User: The target is the Arc family DNA-binding protein from Acinetobacter johnsonii: MSSKHLNAQYNLRWPDELKEKIAQSAKEHNRSMNADIVARLEDSFTKHTPDFAITSIIPAYLTGLISKYETQKIVNLSVLSKIEATSDESSIKFLKKEIERCEILLSEMHVLLKHFKSVYKLEDEKKAP

The starting antibody Fv, numbered sequentially along each chain, is: VH: EVQLVESGGGLVQPGGSLRLSCAASGFDIDDYYMHWVRQAPGKGLEWVARISALLDDTRYADSVKGRFTISADTSKNTAYLQMNSLRAEDTAVYYCSRGDYNYPNVLDVWGQGTLVTVSS VL: DIQMTQSPSSLSASVGDRVTITCRASQDIFNFLAWYQQKPGKAPKLLIYSASTLQSGVPSRFSGSRSGTDFTLTISSLQPEDFATYYCQQTFPGPTTFGQGTKVEIK

Here is the predicted structure of the unmutated complex.
């Protein structure tokens, strides 16, 4: 005749520092060390949502900067188009360098935006297991 | 090797629907604008739509707005064109192409094209 | 919508000729212009972007220039492989448009 309830057991060897951390955590949560360990292990398998600042604010800020430098590039091209035949070589060279700077910054910001979106994807998947 | 391969073309009746696919290899479509460009038999090139999956940005030609939907699945590295309410004037070879983010409308790589025929 | 008026619609030329194709934009598009070559049954191939920048792998006999809203593709010495249809494209941010095309034929 099998018993009604069976609990799995495992003899865990662990660093003394970790034991003290768990003991403190169990005290703070008003529960036994065993209950705290089980709760933390179960939580480790729980999916969580990435922080709102990381998933929303930073990508929105980068998208805004991309839009700003796209506009600045067009403005500089418009000015260059109007003055290219009549202004000194130094002024034209300056505008051409500013246009190039906008292009470099845009390329770097697209790379950065892609990295942040990749990190959000990884954080979301990490919480899932 | 950078490559684009279109598929899903065929014969369809007016008012019908068709979905085109553009499978990319040799690059990540998340790094580019993906475009559809069509060419009616014996006619010139007509831009249809573009998408940036990274920027969540889509644009359509007026001739297809409300009927066509461009989309991307970055996990499959594939862009799509859903064509609804098809008309005879939509008959064309449909090309997929890409544009760098510094040159979004400069189309540096093209697929072979897929033929869509809209005929009753 | 930005209209691109391309001319001529066709031309006949001999190997070794200098060939000039023009495109006019209906409004200022700065240097946002590309040129493409298309052979029968093939996809277009990018030749020039930013009005005058040669795409990698394109022969130096191809060149582009801009004067205001007028853009020119020049083939300095036409080769047998250059018989094709050529398209200009305004690449200004937003919806993009092509010219009608110029067919270059052997004569």
């Amino acid at each position: 005749m099998s018993s009604k309830h069976l609990n799995a057991q495992y003899n865990l060897r662990w660093p003394d520092e970790l034991k003290e951390k768990i003991a403190q955590s169990a005290k703070e949560h008003n529960r036994s060390m065993n209950a705290d360990i089980v709760a933390r292990l179960e939580d480790s398998f729980t999916k969580h949502t990435p922080d709102f600042a990381i998933t929303s604010i930073i990508p929105a800020y980068l998208t805004g900067l991309i839009s700003k430098y796209e506009t600045q590039k067009i403005v500089n091209l418009s000015v260059l188009s109007k003055i290219e035949a009549t202004s000194d070589e130094s002024s034209i060279k300056f505008l051409k360098k500013e246009i190039e700077r906008c292009e470099i910054l845009l390329s770097e910001m697209h790379v950065l935006l892609k990295h942040f979106k990749s990190v959000y994807k990884l954080e979301d998947e990490k919480k899932a297991p | 090797e950078v490559q684009l391969v279109e598929s899903g073309g065929g014969l369809v009746q007016p008012g019908g629907s068709l979905r085109l696919s553009c499978a990319a290899s040799g690059f990540d479509i998340d790094d580019y604008y993906m475009h559809w460009v069509r060419q009616a038999p014996g006619k010139g090139l007509e831009w249809v739509a573009r998408i940036s999956a990274l920027l969540d940005d889509t644009r359509y030609a007026d001739s297809v707005k409300g009927r066509f939907t461009i989309s991307a699945d970055t996990s499959k590295n594939t862009a799509y064109l859903q064509m609804n309410s098809l008309r005879a004037e939509d008959t064309a070879v449909y090309y997929c192409s890409r544009g760098d983010y510094n040159y979004p409308n400069v189309l540096d790589v093209w697929g072979q094209g897929t033929l869509v025929t809209v005929s009753s | 919508d930005i209209q691109m008026t391309q001319s001529p619609s066709s031309l006949s030329a001999s190997v070794g000729d200098r060939v000039t194709i023009t495109c006019r934009a209906s409004q200022d598009i700065f240097n946002f212009l590309a040129w493409y070559q298309q052979k029968p049954g093939k996809a277009p191939k990018l030749l020039i972007y930013s009005a005058s920048t040669l795409q990698s792998g394109v022969p130096s006999r191809f060149s582009g220039s801009r004067s205001g809203t007028d853009f020119t593709l020049t083939i300095s010495s036409l080769q047998p492989e250059d018989f094709a249809t050529y398209y200009c494209q305004q690449t200004f941010p937003g919806p993009t448009t092509f010219g009608q095309g110029t067919k270059v034929e052997i004569k």

Reply: All structures and binding outcomes here are computer predictions, not measurements.

User: What does the first round give, with heavy-chain L55V and light-chain F30Y and P93V?

Reply: A poorer predicted binder than the starting design, which remains the baseline. Originally, heavy-chain Leu55 rests on target His110, light-chain Phe30 on target Leu77, Ser78 and Ser81, and light-chain Pro93 on target Ile74. The variant cannot be placed reliably, so it is unclear which contact suffers.

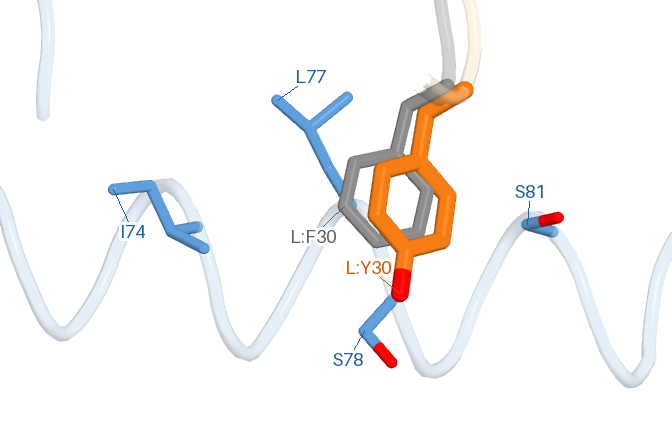
Light-chain F30Y is overlaid on the earlier pose near target Leu77, Ser78 and Ser81, with the old side chain gray, the new orange and target residues blue. Each close-up shows one of several predicted models, with close polar atoms joined by dashes; the description keeps to bonds found in a majority of the models.

User: What about heavy-chain D31G and N102Y with light-chain F30Q?

Reply: That is a much poorer predicted binder, with no dependable pose. Glycine cannot keep heavy-chain Asp31's salt bridge to target Lys114, tyrosine may disrupt heavy-chain Asn102's hydrogen bonds to target Lys73 and Glu103, and glutamine removes the light-chain Phe30 ring. Any of these could contribute.

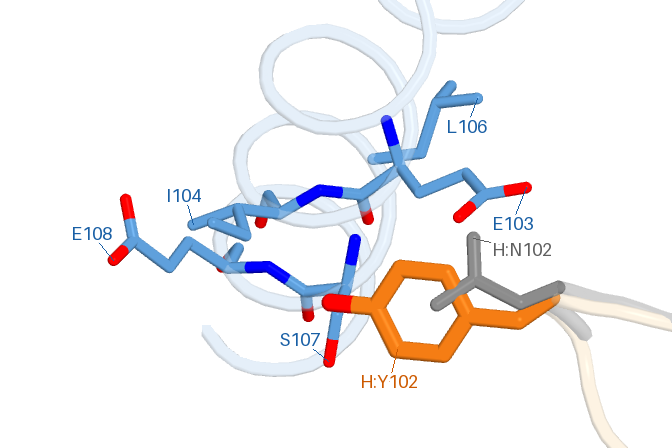
Heavy-chain N102Y is overlaid on the earlier pose near target Glu103, Leu106 and Ser107.

User: And light-chain N31Y alone?

Reply: It is a better predicted binder and becomes the baseline. The asparagine in CDR-L1 only grazes target Leu77, whereas tyrosine lies against target Leu80 and Ser81 and hydrogen-bonds to Glu84. Its ring probably suits the helix surface while its hydroxyl reaches the loop beyond. The pose also shifts, and heavy-chain Tyr103 gains a hydrogen bond to target Glu103.

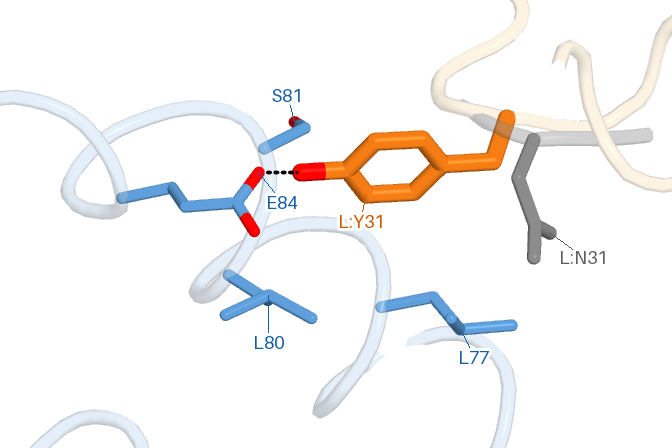
Light-chain N31Y is shown with target Leu77, Leu80, Ser81 and Glu84.

User: How does heavy-chain L54F fare?

Reply: This one mutation makes a much poorer predicted binder. The leucine in CDR-H2 nestles against target His110, Leu113 and Lys114, and its backbone hydrogen-bonds to Lys117. With phenylalanine, no convincing pose emerges. Both are hydrophobic, which suggests that shape matters here.

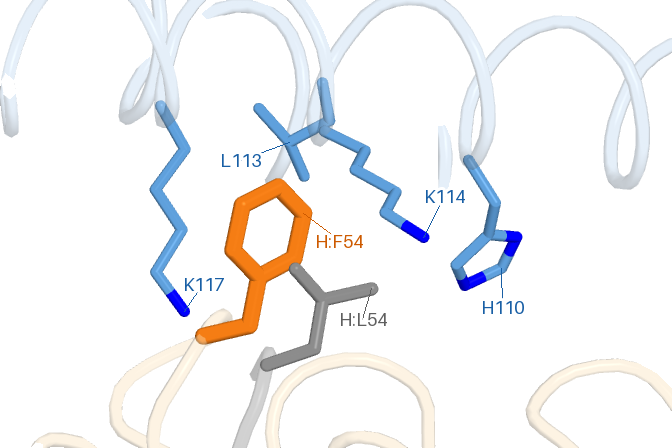
Heavy-chain L54F is shown with target His110, Leu113, Lys114 and Lys117.

User: What happens with heavy-chain L55Q, Y101T and Y103F?

Reply: The result is a much poorer predicted binder, of uncertain placement. In the baseline, heavy-chain Leu55 and Tyr101 both lean on target His110, which polar glutamine and short threonine may cover less well. Phenylalanine also lacks the hydroxyl that heavy-chain Tyr103 offers target Glu103.

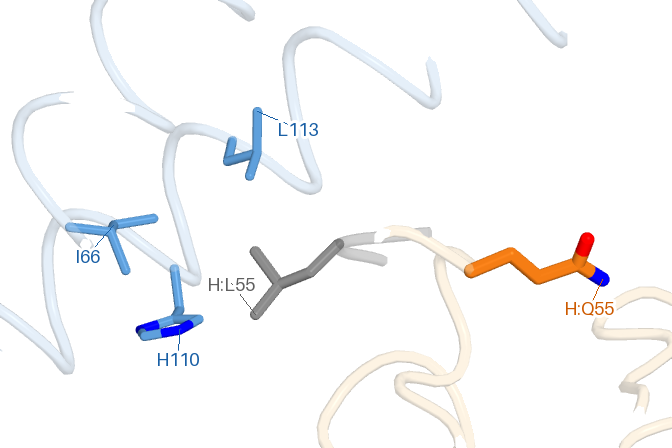
Heavy-chain L55Q is overlaid on the earlier pose near target Ile66, His110 and Leu113.

User: And heavy-chain D28S?

Reply: It is a poorer predicted binder. The aspartate in CDR-H1 forms a salt bridge with target Lys114, which neutral serine hardly reaches. Heavy-chain Asp30 gains contact with that lysine, but apparently not enough to replace the charge pair.

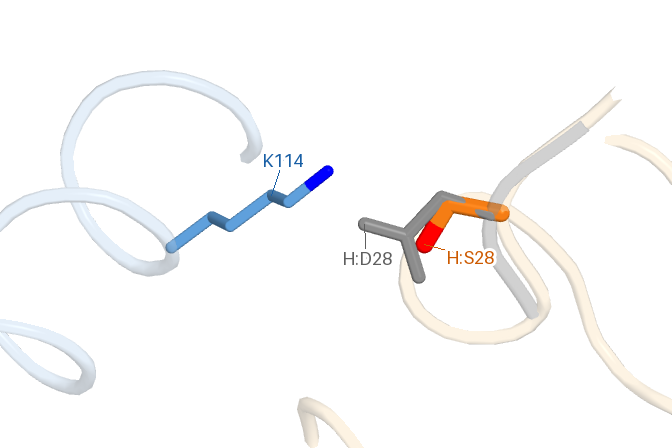
Heavy-chain D28S is shown with target Lys114.

User: What does heavy-chain D56S do?

Reply: It also gives a poorer predicted binder, and the contacts do not explain why. This aspartate has no stable partner in the baseline, and serine only brushes target Lys117. The aspartate does pair with that lysine in the starting design, so lost charge attraction is a possibility.

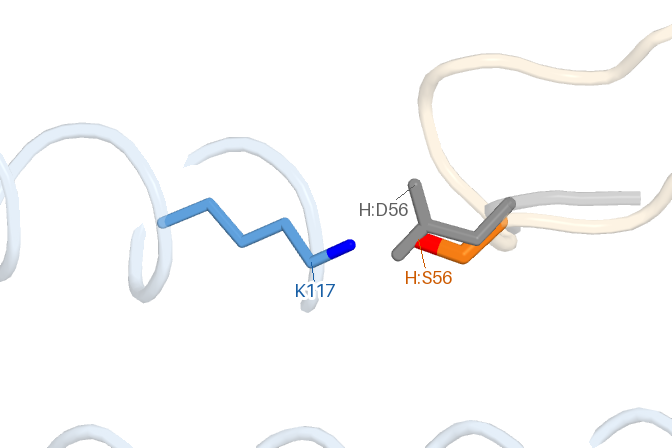
Heavy-chain D56S is shown with target Lys117.

User: How about heavy-chain L54I with light-chain F30Y and Y31L?

Reply: Together they make a much poorer predicted binder, lacking a trustworthy pose. Isoleucine branches nearer the backbone than leucine and may fit target His110, Leu113 and Lys114 less well. On the light chain, F30Y adds a hydroxyl near target Ser78 and Ser81, while Y31L removes the one bonded to Glu84.

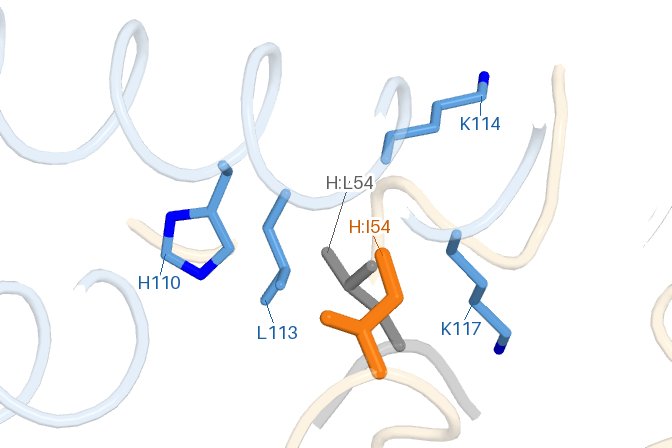
Heavy-chain L54I is shown with target His110, Leu113, Lys114 and Lys117.

User: What comes of heavy-chain D28E and I29V with light-chain F30A?

Reply: A better predicted binder, so all three mutations join the baseline. Heavy-chain Glu28 keeps the salt bridge to target Lys114, and heavy-chain Asp30 gains one too. Heavy-chain position 29 makes no lasting contact before or after. Light-chain Ala30 only skims target Leu77, Ser78 and Ser81, giving up phenylalanine's packing on the serines. The extra charge pairing may explain the gain, but no single mutation can be credited.

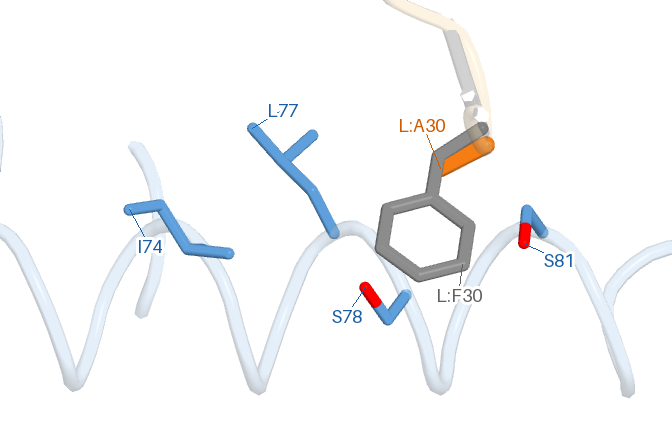
Light-chain F30A is shown with target Ile74, Leu77, Ser78 and Ser81.

User: And heavy-chain D30Y and L54N with light-chain Y31K?

Reply: This variant is a much poorer predicted binder and has no reliable pose. It removes heavy-chain Asp30's charge beside target Lys114 and puts a polar amide where heavy-chain Leu54 meets target Leu113. Lysine could in principle pair with target Glu84, but lacks the ring that light-chain Tyr31 lays on target Leu80 and Ser81.

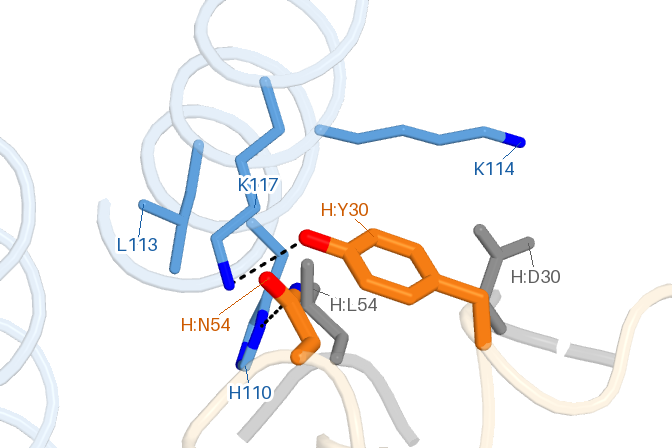
Heavy-chain L54N and D30Y are shown with target His110, Leu113, Lys114 and Lys117.

User: What about heavy-chain L54W with light-chain D28H and Y31K?

Reply: Again the design is a much poorer predicted binder, and its position is unresolved. Tryptophan may be too bulky for heavy-chain Leu54's site, and the light-chain Tyr31 ring is gone. Light-chain Asp28 has only glancing contact with target Ser81 and Lys82, though its replacement may still matter.

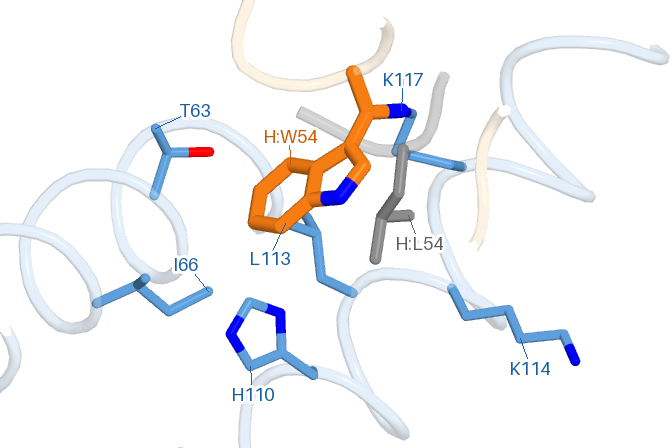
Heavy-chain L54W is shown with target Ile66, His110, Leu113 and Lys114.

User: How does heavy-chain Y101I do?

Reply: It is a comparable predicted binder, and the baseline stays. Isoleucine sits against target His110 as tyrosine does, suggesting that this CDR-H3 contact needs no aromatic ring.

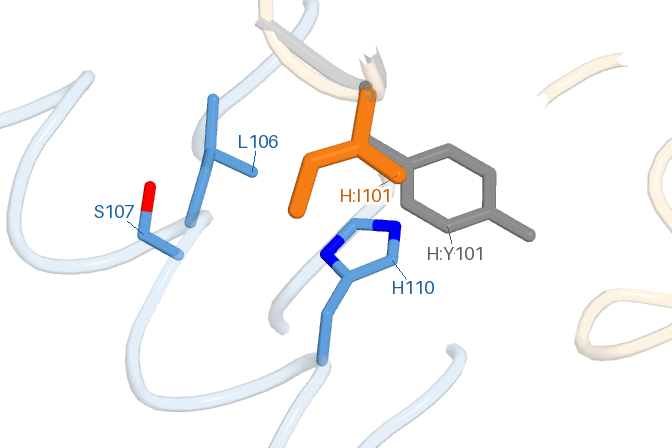
Heavy-chain Y101I is shown with target Leu106, Ser107 and His110.

User: And heavy-chain G99A and Y101I with light-chain F92G?

Reply: That combination is a better predicted binder and becomes the baseline. Heavy-chain Ile101 now reaches target Leu106 and Ser107 as well as His110, while heavy-chain position 99 still has no stable contact. Light-chain F92G gives up a faint contact with target Ile74, and light-chain Phe32 settles against that residue. Since Y101I alone changes little, one or both companions probably help, perhaps by adjusting the loops.

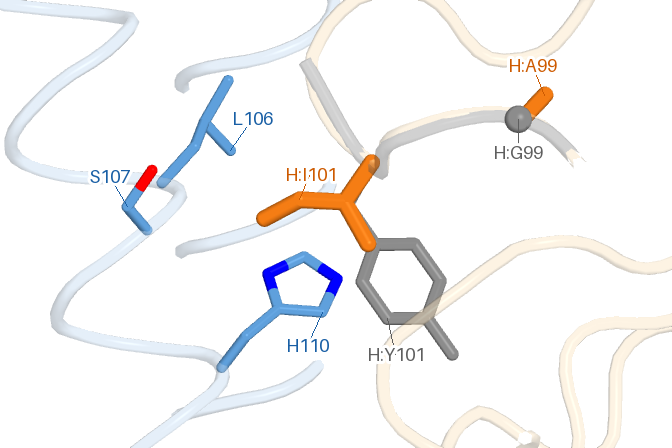
Heavy-chain Y101I and G99A are shown with target Leu106, Ser107 and His110.

User: What follows from heavy-chain D31L and D56N with light-chain A30L?

Reply: A much poorer predicted binder, which cannot be placed with confidence. In the baseline, heavy-chain Asp31 and Asp56 form salt bridges with target Lys114 and Lys117 respectively, and both charges vanish. Light-chain Leu30 also adds bulk where alanine skims the target helix.

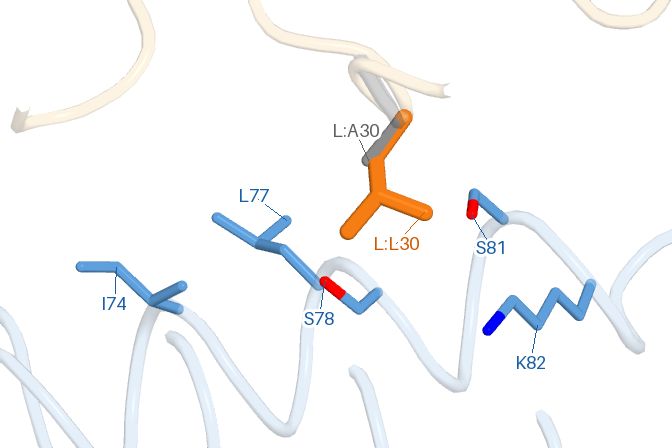
Light-chain A30L is overlaid on the earlier pose near target Leu77, Ser78 and Ser81.

User: What does light-chain Y31N do?

Reply: The reversion is a poorer predicted binder. Tyrosine covers target Leu80 and Ser81 and hydrogen-bonds to Glu84 and the Leu80 backbone, whereas asparagine scarcely reaches Ser81. This supports a contribution from the tyrosine itself.

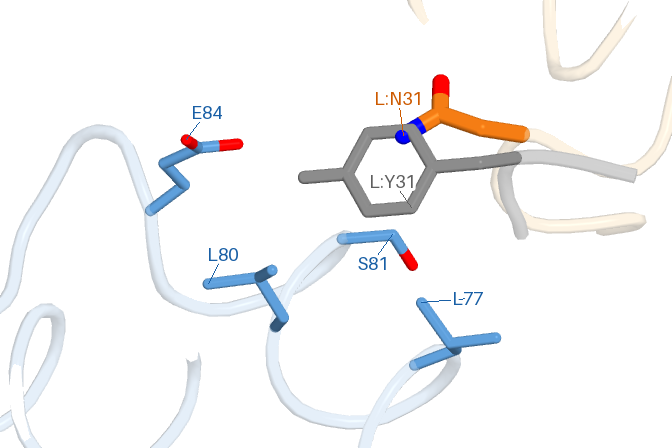
Light-chain Y31N is shown with target Leu77, Leu80, Ser81 and Glu84.

User: How about heavy-chain L54D with light-chain A30Y and F32Y?

Reply: This round yields a much poorer predicted binder, without a credible pose. Despite the nearby target lysines, aspartate probably cannot replace heavy-chain Leu54's nonpolar packing. Light-chain Tyr30 adds bulk near target Ser78, and light-chain Tyr32 adds a hydroxyl where phenylalanine meets hydrophobic target Ile74 and Leu77. Their effects cannot be separated.

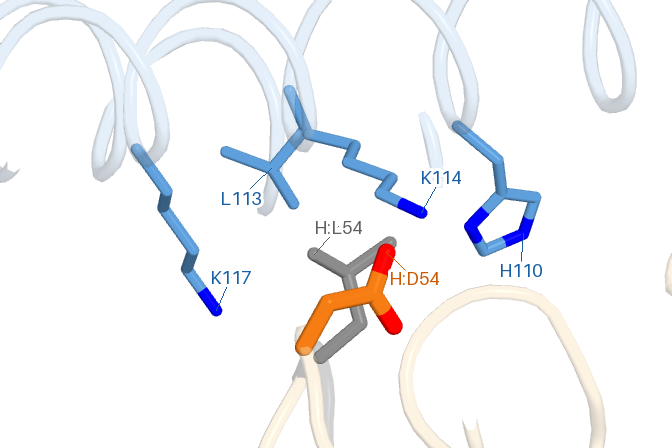
Heavy-chain L54D is shown with target His110, Leu113, Lys114 and Lys117.

User: And heavy-chain V29I and I101F with light-chain Y31N?

Reply: It is a poorer predicted binder, so the baseline holds. Light-chain Asn31 again loses the contacts with target Leu80 and Glu84, which alone could explain the drop. Heavy-chain Phe101 keeps target His110 but loses Leu106 and Ser107. Heavy-chain Asn102 trades hydrogen bonds to target Glu103 and Ser107 for one to Lys73, and heavy-chain position 29 still lacks a regular partner.

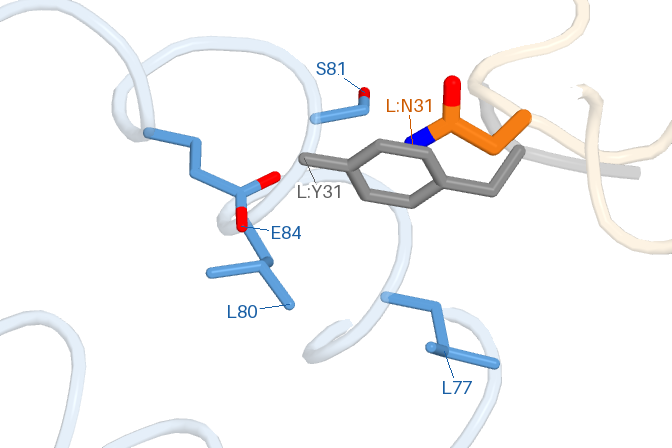
Light-chain Y31N is shown with target Leu77, Leu80, Ser81 and Glu84.

User: Which design is best overall, and what does this target want?

Reply: The best carries heavy-chain D28E, I29V, G99A and Y101I with light-chain F30A, N31Y and F92G. It is a much better predicted binder than the start, with a moderately confident interface: VH: EVQLVESGGGLVQPGGSLRLSCAASGFEVDDYYMHWVRQAPGKGLEWVARISALLDDTRYADSVKGRFTISADTSKNTAYLQMNSLRAEDTAVYYCSRADINYPNVLDVWGQGTLVTVSS VL: DIQMTQSPSSLSASVGDRVTITCRASQDIAYFLAWYQQKPGKAPKLLIYSASTLQSGVPSRFSGSRSGTDFTLTISSLQPEDFATYYCQQTGPGPTTFGQGTKVEIK

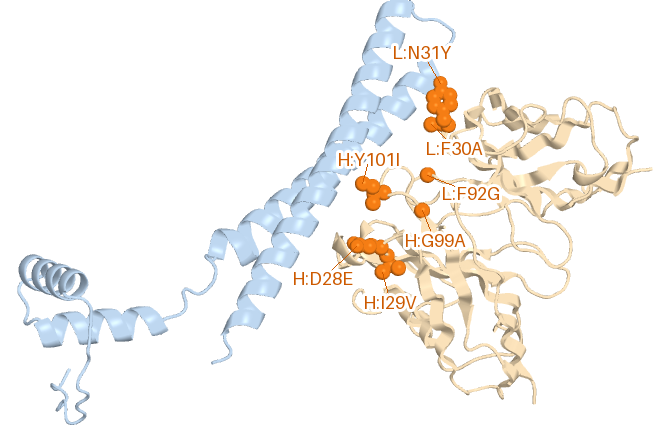
The final complex shows the target in pale blue and the binder in pale orange, with side chains changed from the start as orange spheres.

The predictions favor acidic side chains at heavy-chain positions 28, 30 and 31 around target Lys114, and at 56 near target Lys117. They favor heavy-chain Leu54 against target His110, Leu113 and Lys114, and light-chain Tyr31, which combines packing on target Leu80 and Ser81 with a hydrogen bond to Glu84.

Less directly tested are the nonpolar contacts of heavy-chain Ile101 with target Leu106, heavy-chain Leu55 with target Ile66, and light-chain Phe32 and Pro93 with target Ile74, along with hydrogen bonds from heavy-chain Asn102 and Tyr103 to target Glu103. Small residues at light-chain positions 30 and 92 are supported only as parts of combinations.

The predictions disfavor neutralizing those acids, losing light-chain Tyr31 or replacing heavy-chain Leu54. Every variant lacking that leucine is a much poorer predicted binder, although only phenylalanine is tested alone.